Target, a family 88 glycosyl hydrolase from Bacteroides: MVDGKTQSAGSEAKAIVLRKEFTEEKDLFSIDYTSAYSTPNLDKLIRTFVYDRQGEGSFTVSDEFTADTPIRFETAITTQADWKVLDDTRLLLTSGTEQMIVNIEASGKVAFTSETIEVNAPAYTRIGIALKEQSEKGYIRLKMQAKQL

Starting design, a 66-residue minibinder: MSFLEKFVIQNMAAHLGEILGPNYTVESSDDSVRVIRKDDDDDYELLRISPDGKDFEFDEDFEIII

Backbone model:
């Protein structure tokens, strides 16, 4: 049927689970979400989540990409916490008496943007983290850990 | 729930929600993130993640069709 075939043909977007590990100590979840974007020159885009419960815990979100032409790449953090930039590779998030450091590893220098999203209650902040230079290959890795004083 | 645990739930839901089309719902609550596919007759839970690590399964053929 003409209408029915569009789900599986040509223009279909997919997110494919590449790896999953769920244990008491650590969760790992890796997906190929290349087809979620309408950028035809994108060859590969993989996001990996790691939630490590050992010690004080940590959460890592990693993105890696390859493309046939230079592309702009941006990832984000969503939070209702207060936040500030500590330096080119670190953010501080503060929620009441608790603090969290975001450590940034990337294939190049990053720029930060901020947007308040009020369409849902309660409102939240989207912190954009983007590679300053377009590239054919790149990555951004964000590691969130509780701050030790 | 700790600040980190809430952050994990919120950011998992946000990242998955950016990818998913209108046939999917990402639900976040105090203790989980869930990805649900809505069909005419049924809802399918494709993914559930809890910050305490108590159990999660997902559809082995987890594939998002927009």
């Amino acid at each position: 049927m003409v209408d029915g075939k569009t789900q599986s043909a040509g223009s279909e977007a997919k997110a494919i689970v590449l790896r999953k590990e769920f244990t008491e100590e650590k969760d790992l979840f890796s997906i190929d979400y290349t087809s979620a974007y309408s950028t035809p020159n994108l060859d590969k885009l993989i996001r990996t989540f790691v939630y490590d419960r050992q010690g004080e815990g940590s959460f890592t979100v990693s993105d890696e990409f390859t493309a046939d032409t230079p592309i702009r790449f941006e990832t984000a953090i969503t939070t209702q916490a207060d936040w500030k930039v500590l330096d080119d590779t670190r953010l501080l998030l503060t929620s009441g008496t608790e603090q969290m450091i975001v450590n940034i590893e990337a294939s190049g220098k990053v720029a930060f943007t901020s947007e308040t999203i009020e369409v849902n209650a309660p409102a939240y902040t989207r912190i954009g983290i983007a590679l300053k230079e377009q590239s054919e290959k790149g990555y951004i890795r964000l590691k969130m850990q509780a701050k030790q004083l | 729930m700790s600040f980190l645990e809430k952050f994990v739930i919120q950011n998992m839901a946000a990242h998955l929600g950016e990818i998913l089309g209108p046939n999917y719902t990402v639900e976040s609550s105090d203790d989980s993130v869930r990805v649900i596919r809505k069909d005419d007759d049924d809802d399918y839970e494709l993914l559930r993640i809890s910050p305490d690590g108590k159990d999660f399964e997902f559809d082995e053929d987890f594939e998002i069709i927009i």

The site lay mostly on the target's β-strands. The binder's first helix covered a hydrophobic surface including target Phe49, Tyr51, Phe59, Leu93 and Met100, while its third strand and long tail ran past target Arg53, Phe22, Phe29 and Val17. All structures and binding outcomes were computed, not measured.

The first candidate was K6R/I19M/F56S. Binder Ile19 rested against target Tyr33, while Lys6 and Phe56 had no lasting partners. The binder ended up binding better in the prediction, and this became the working design. Arg6 hydrogen-bonded to target Ser95 and paired with Glu98, Met19 spread over target Ile31, Tyr33, Arg47 and Phe49, and Ser56 made little contact. The charge pair and methionine's flexible reach probably helped, though neither was tested alone.

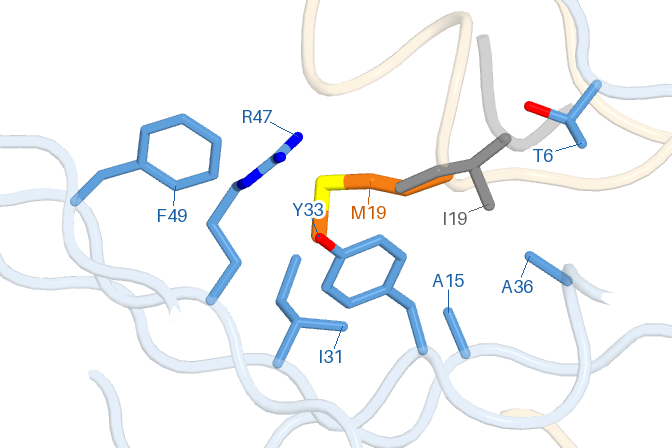
I19M near target Ile31, Tyr33, Arg47 and Phe49, with the old side chain gray, the new orange and the target blue. In every panel, a dashed line is a polar contact in that particular model; some don't hold up in repeat predictions, and the text doesn't count them.

Next came M19H/T25E/I65D. Binder Met19 held the patch around target Tyr33, Ile65 grazed target Lys14, and Thr25 had no partner. The substitutions yielded a binder predicted to grip less firmly than the working design. His19 hydrogen-bonded to target Gln7 and Arg47 but left Ile31 and Phe49. That lost packing may have outweighed Asp65's new salt bridge to target Lys14.

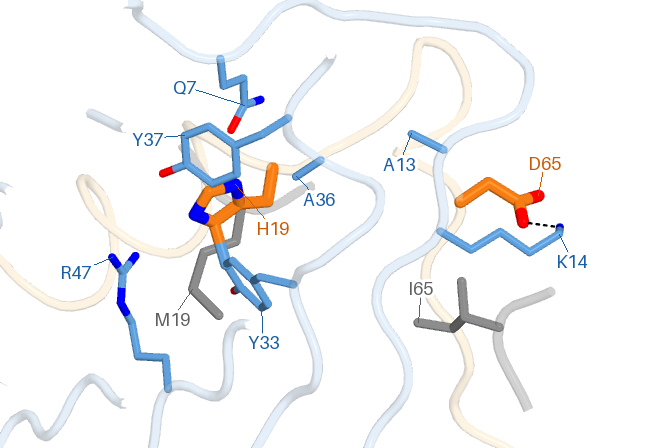
M19H/I65D near target Gln7, Lys14, Tyr33 and Arg47.

M12E/S56R/E63D replaced Met12, which lay on target Phe49 and Phe59, and two loosely engaged loop residues. Were the binder to take these on, the expected result would be a loss of binding. Glu12 put a carboxylate against the same rings, probably at a desolvation cost. Arg56 paired with target Asp27 but approached the like-charged Arg53.

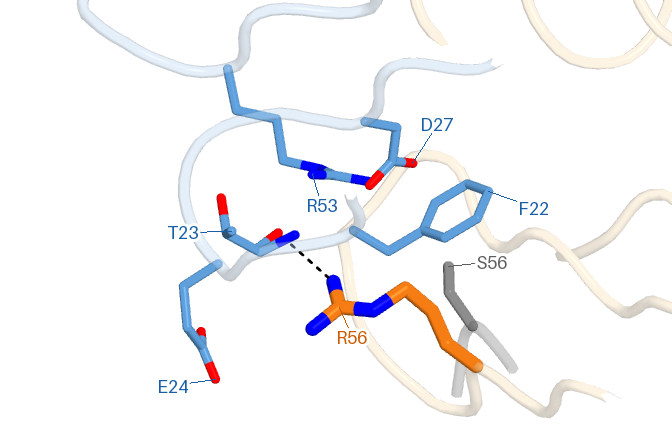
S56R near target Phe22, Asp27 and Arg53.

In Q10R/E63D/I66H, the outgoing Gln10 touched target Thr78, Glu63 grazed target Val17, and Ile66 met target Lys14. In our screen, this candidate was predicted to strengthen binding, and it was carried forward. Arg10 kept target Thr78 and added packing and a hydrogen bond at Gln80. Its longer reach seemed the likeliest cause, since the new tail residues touched little.

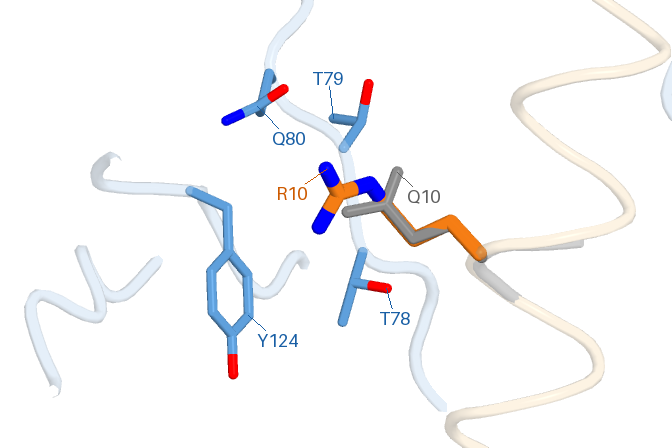
Q10R near target Thr78, Thr79 and Gln80.

F3M/L4T/F7Y/L16K altered Phe3, Leu4 and Phe7, clustered around target Met100, and Leu16, on target Phe29. The modelled complex seemed far more loosely bound. No reliable pose emerged, so disruption of the helix's hydrophobic face could only be inferred.

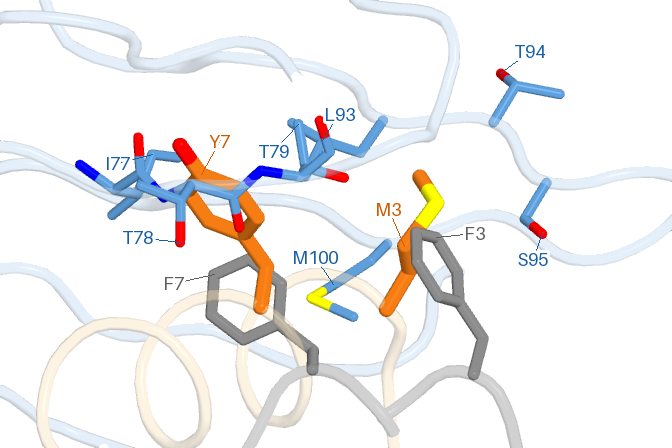
F3M/F7Y laid onto the earlier design's pose, near target Ile77, Leu93 and Met100.

Before E5R/L16F/D61V, binder Glu5 grazed target Tyr51, Leu16 touched target Phe29, and Asp61 met target Ile16 and hydrogen-bonded to the Val17 backbone. Predicted binding ended up much worse. Phe16 added target Ile31 and Phe49, whereas Val61 disengaged. The lost hydrogen bond or crowding by the larger ring could have been responsible.

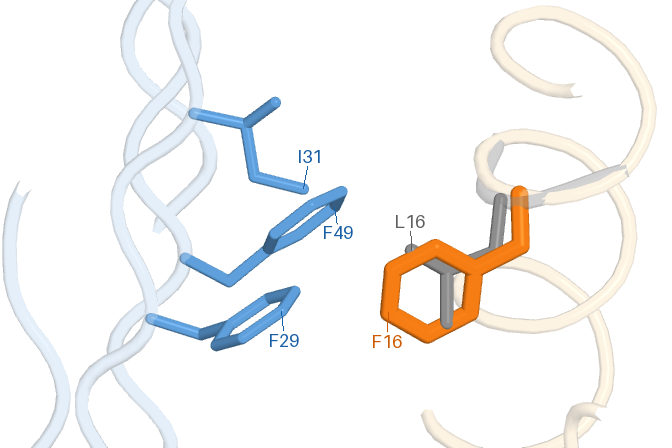
L16F near target Phe29, Ile31 and Phe49.

V8A/H15F/I64A changed Val8, on target Tyr51 and Phe59; His15, hydrogen-bonded to target Arg47 and the Ala76 backbone; and Ile64, on target Ala13 and Lys14. It yielded a far weaker predicted grip. Phe15 still packed but could make neither hydrogen bond, a plausible cost alongside the smaller surfaces of the alanines.

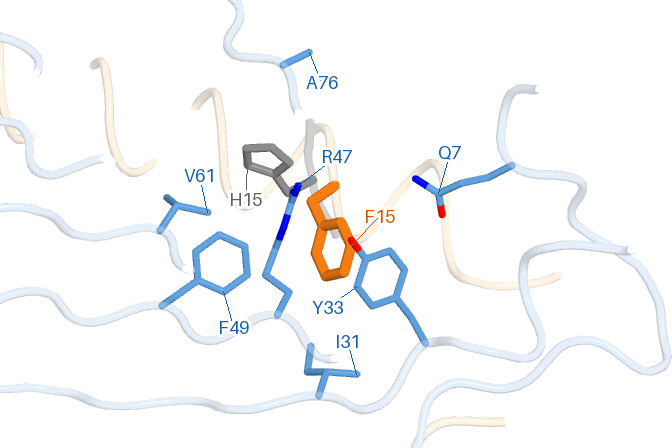
H15F near target Arg47, Phe49 and Ala76.

For E18R/D55A/F58I, binder Glu18 had skimmed target Gln7, Asp55 had paired with target Arg53, and the Phe58 backbone had bonded to target Lys20. Adopting it would be expected to weaken binding. Ala55 and Ile58 settled on target Phe22 and Phe29, and Arg18 made a backbone hydrogen bond with target Gln7, apparently too little to replace the lost polar links.

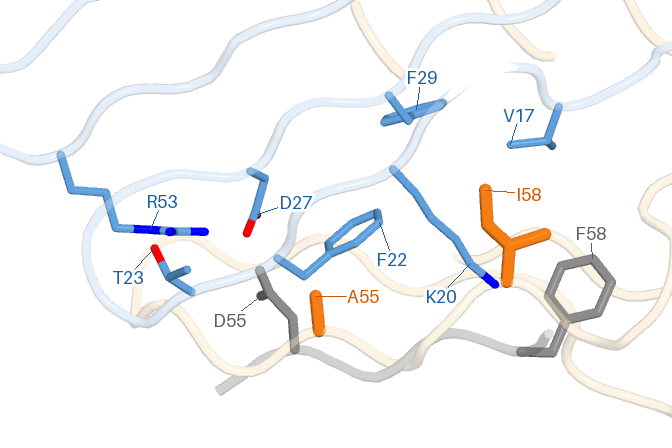
D55A/F58I near target Lys20, Phe22, Phe29 and Arg53.

R10K/S50Q/I64F exchanged Arg10, on target Thr78 and Gln80; Ser50, backbone-bonded to target Arg53; and Ile64, beside target Lys14. The screen predicted weaker binding. Gln50 kept the backbone bond and Phe64 met target Ala15, but Lys10 held nothing steadily, suggesting that positive charge alone could not replace arginine's guanidinium group.

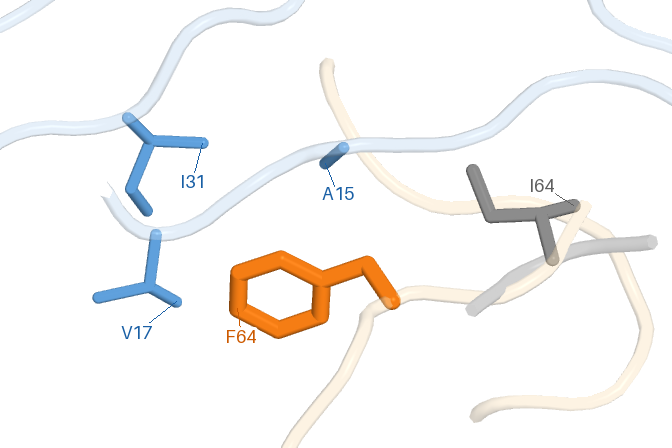
I64F near target Ala15 and Val17, with the old binder laid onto the new pose.

D55M/F58W/F62W replaced loop residues that engaged target Arg53, Lys20 and Ala15, respectively. The computed complex seemed more loosely bound. Met55 lay against target Phe22 and Asp27, Trp58 found no partner, and Trp62 kept target Val17 but lost the backbone bond to Ala15. Extra bulk apparently did not repay the missing polar contacts.

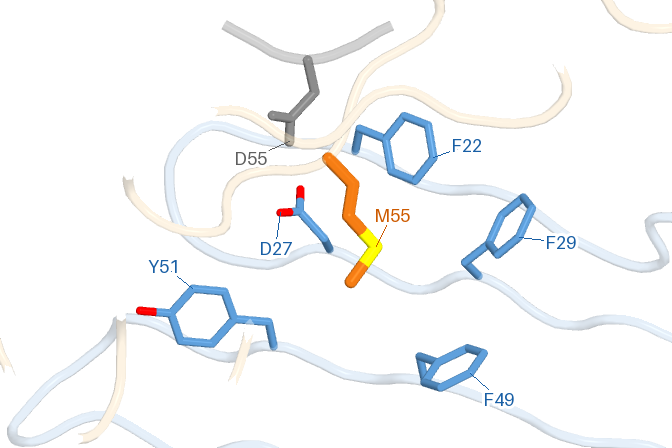
D55M near target Phe22 and Asp27, with the old binder laid onto the new pose.

H15R/D61E/I65L changed His15, between target Arg47 and Ala76; Asp61, on target Ile16 and Val17; and Ile65, along target Ser11 to Ala13. Predicted binding ended up about as before, and the working design stayed. Arg15 preserved the bond to the target's Ala76 backbone, perhaps offsetting its nearness to Arg47. Glu61 let go, while Leu65 paired backbones with target Ala15.

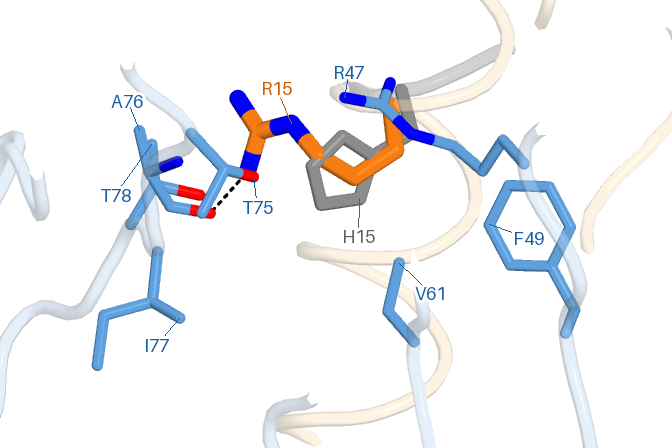
H15R near target Arg47, Phe49 and Ala76.

F3L/V8M/P51W involved Phe3, nestled among target Ala81, Leu93 to Ser95 and Glu98 to Met100; Val8, on target Tyr51 and Phe59; and Pro51, backbone-bonded to target Arg53. It yielded a binder modelled to grip far less firmly. Met8 kept its partners and Trp51 reached target Asp27 and Tyr51, but Leu3 retained only target Ser95, Glu98 and Met100. An underfilled pocket seemed likely, although a shifted pose clouded the interpretation.

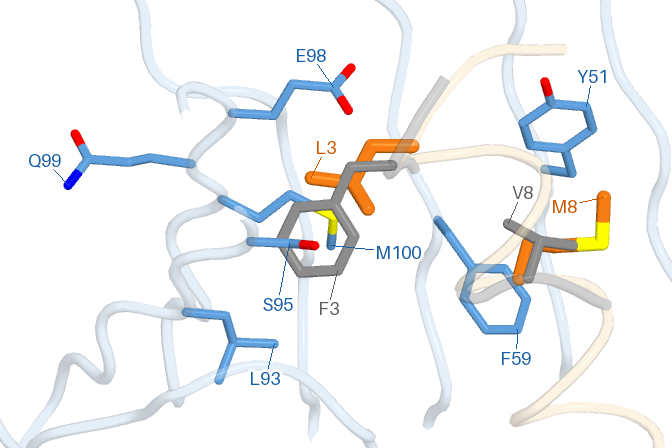
F3L/V8M near target Tyr51, Phe59, Leu93 and Met100.

H15K/E57K/F58Y/D61E revisited binder His15 and Asp61, both bonded to target backbone, along with Glu57 and Phe58, both engaging target Lys20. The expected result was essentially no change in binding, and it was not adopted. Lys15 hydrogen-bonded to target Thr75 and the Ala76 backbone, again suggesting that a donor suited this position. Lys57 and Glu61 disengaged, but Tyr58 and Asp63 held target Lys20, possibly compensating.

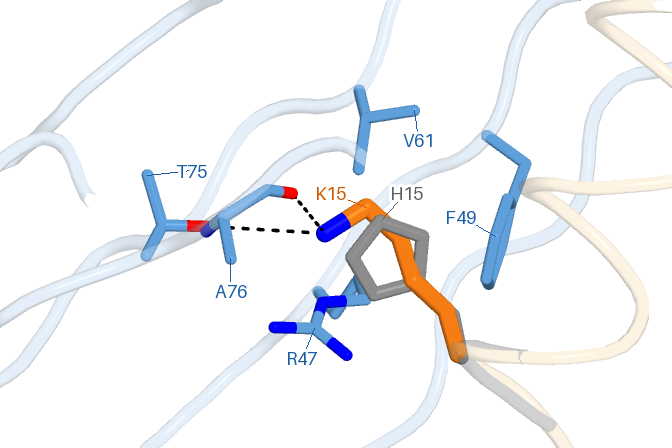
H15K near target Arg47, Thr75 and Ala76.

In I49V/S50R/P51V/S56W, the outgoing Ile49 touched target Phe22, Ser50 and Pro51 made backbone bonds to target Arg53, and Ser56 had no steady partner. The screen predicted stronger binding, and all four substitutions entered the working design. Trp56 lay among target Phe22, Phe49 and Tyr51 and hydrogen-bonded to Asp27. Val51 met target Tyr51, while Val49 and Arg50 touched little. The indole, an aromatic surface with a hydrogen-bond donor, offered a plausible but unisolated explanation.

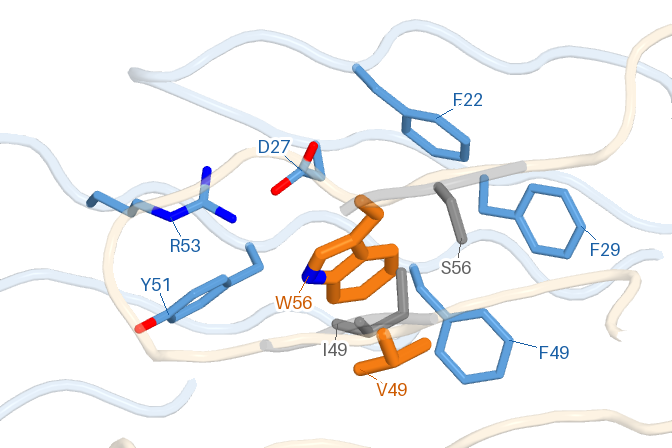
S56W/I49V near target Phe22, Asp27, Phe49 and Tyr51, with the old binder laid onto the new pose.

M19L/V51Q/K54I replaced Met19, in the patch around target Tyr33; Val51, on target Tyr51; and Lys54, backbone-bonded to target Arg53. The modelled complex seemed much more loosely bound. Leu19 reached only target Tyr33, as isoleucine had, suggesting that branched chains fell short. Gln51 and Ile54 also largely disengaged.

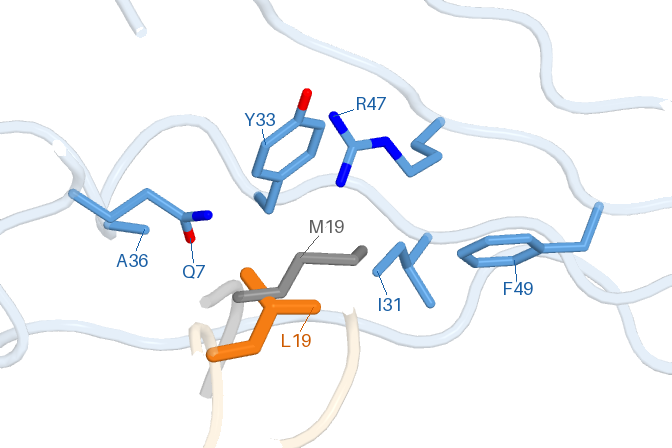
M19L near target Ile31, Tyr33 and Phe49.

F3Q/A14T/G53K changed Phe3, in its pocket by target Leu93, and two residues with only glancing contacts. The binder ended up far worse in predicted binding. Thr14 remained marginal and Lys53 made a backbone bond to target Arg53. Gln3 hydrogen-bonded to target Glu98 but abandoned Leu93 and Met100, consistent with a pocket that preferred a large nonpolar ring.

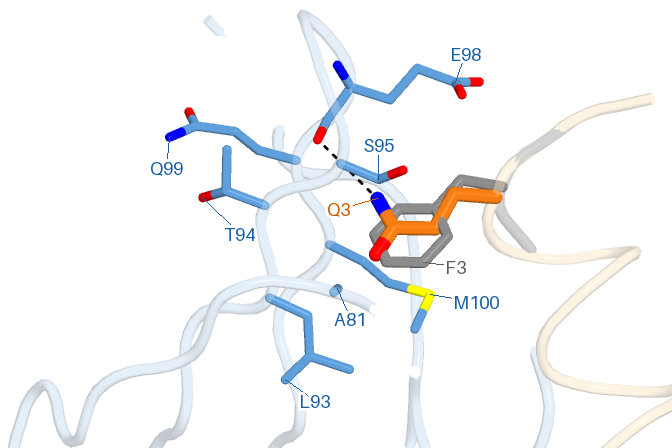
F3Q near target Leu93, Glu98 and Met100.

Before E18P/M19Y/D55E, binder Glu18 bonded to target Tyr37 and Arg47, Met19 reached across to target Phe49, and Asp55 touched target Phe22 and Thr23. The candidate yielded a much weaker computed grip. Pro18 lost both polar links and may have distorted the helix. Tyr19 gained hydrogen bonds but, like histidine, left target Phe49, and Glu55 came free.

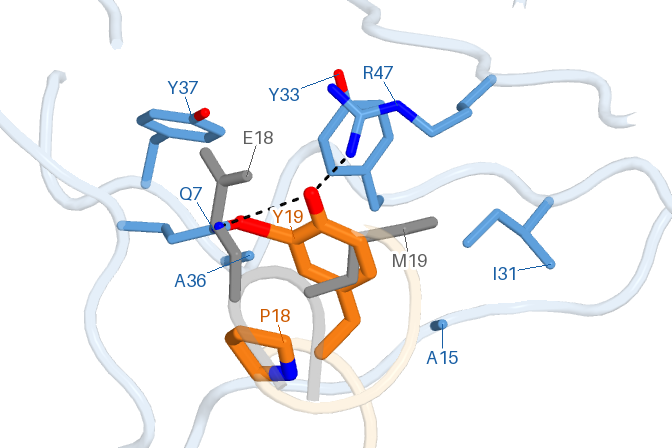
M19Y/E18P near target Gln7, Tyr33, Tyr37 and Arg47.

S2T/R10Q/H15K/W56F altered Ser2, skimming target Glu98; Arg10, along target Thr78 to Gln80; His15, on target Arg47; and Trp56, in the target's aromatic cluster. Taking it on would be expected to reduce binding. Phe56 kept only target Phe22, and Gln10 packed less widely. Because Lys15 had appeared tolerated earlier, those losses were the likelier causes.

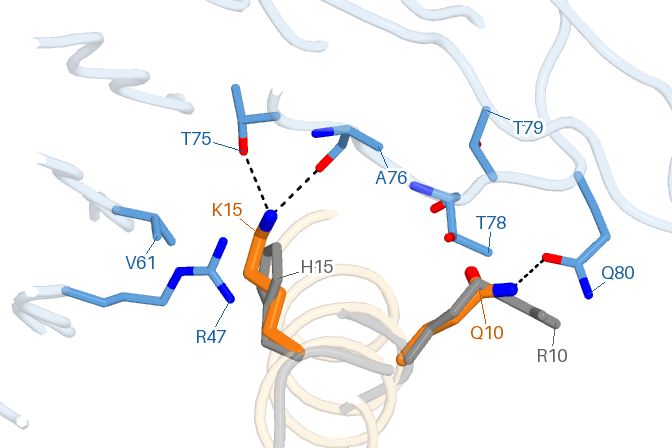
H15K/R10Q near target Arg47, Ala76, Thr78 and Gln80.

R6F/E18R/D63N replaced residues that formed salt bridges with target Glu98, Arg47 and Lys20, respectively. Our screen predicted greatly weakened binding. Phe6 only brushed target Gln80, and Arg18 and Asn63 had no lasting partners. The charge pairs probably mattered, though their separate shares were unknown.

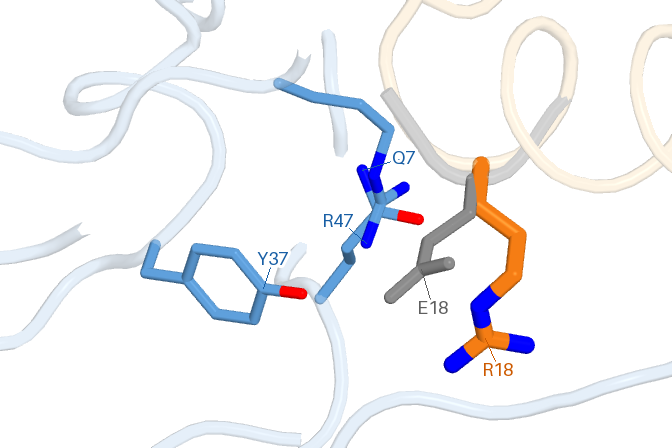
E18R near target Gln7, Tyr37 and Arg47.

The best design combined K6R/I19M/F56S, Q10R/E63D/I66H and I49V/S50R/P51V/S56W. Its interface was confidently modelled, and it was predicted to bind far better than the start.

Final design: MSFLERFVIRNMAAHLGEMLGPNYTVESSDDSVRVIRKDDDDDYELLRVRVDGKDWEFDEDFDIIH

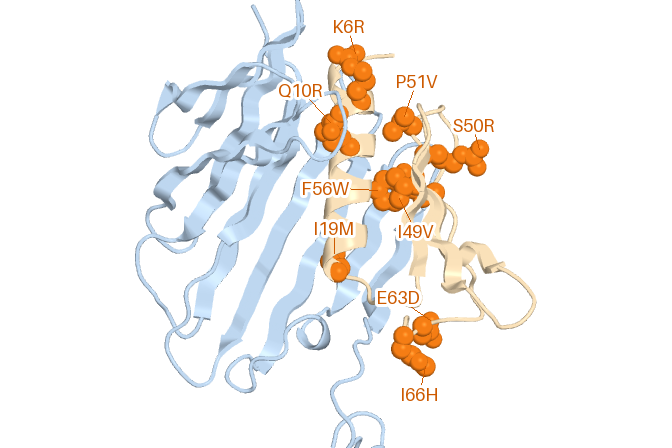
The final complex, with the target pale blue, the binder pale orange and side chains that differ from the start as orange spheres.

The predictions favored a helix with a hydrophobic face: binder Phe3 and Phe7 around target Leu93 and Met100, supported by Leu4, Val8 and Met12, with a flexible Met19 reaching target Ile31 and Phe49. Along its edges they favored arginines at binder positions 6 and 10, a hydrogen-bond donor at 15, and Glu18 facing target Arg47. Beyond the helix, they favored Trp56 between the target's aromatic rings and Asp27, with binder Asp63 facing target Lys20. They disfavored smaller or polar residues at binder position 3, charge on the hydrophobic face, branched chains or polar rings at 19, proline or arginine at 18, and tail bulk added at the expense of polar contacts. Because every candidate combined substitutions, each of these preferences remained an inference.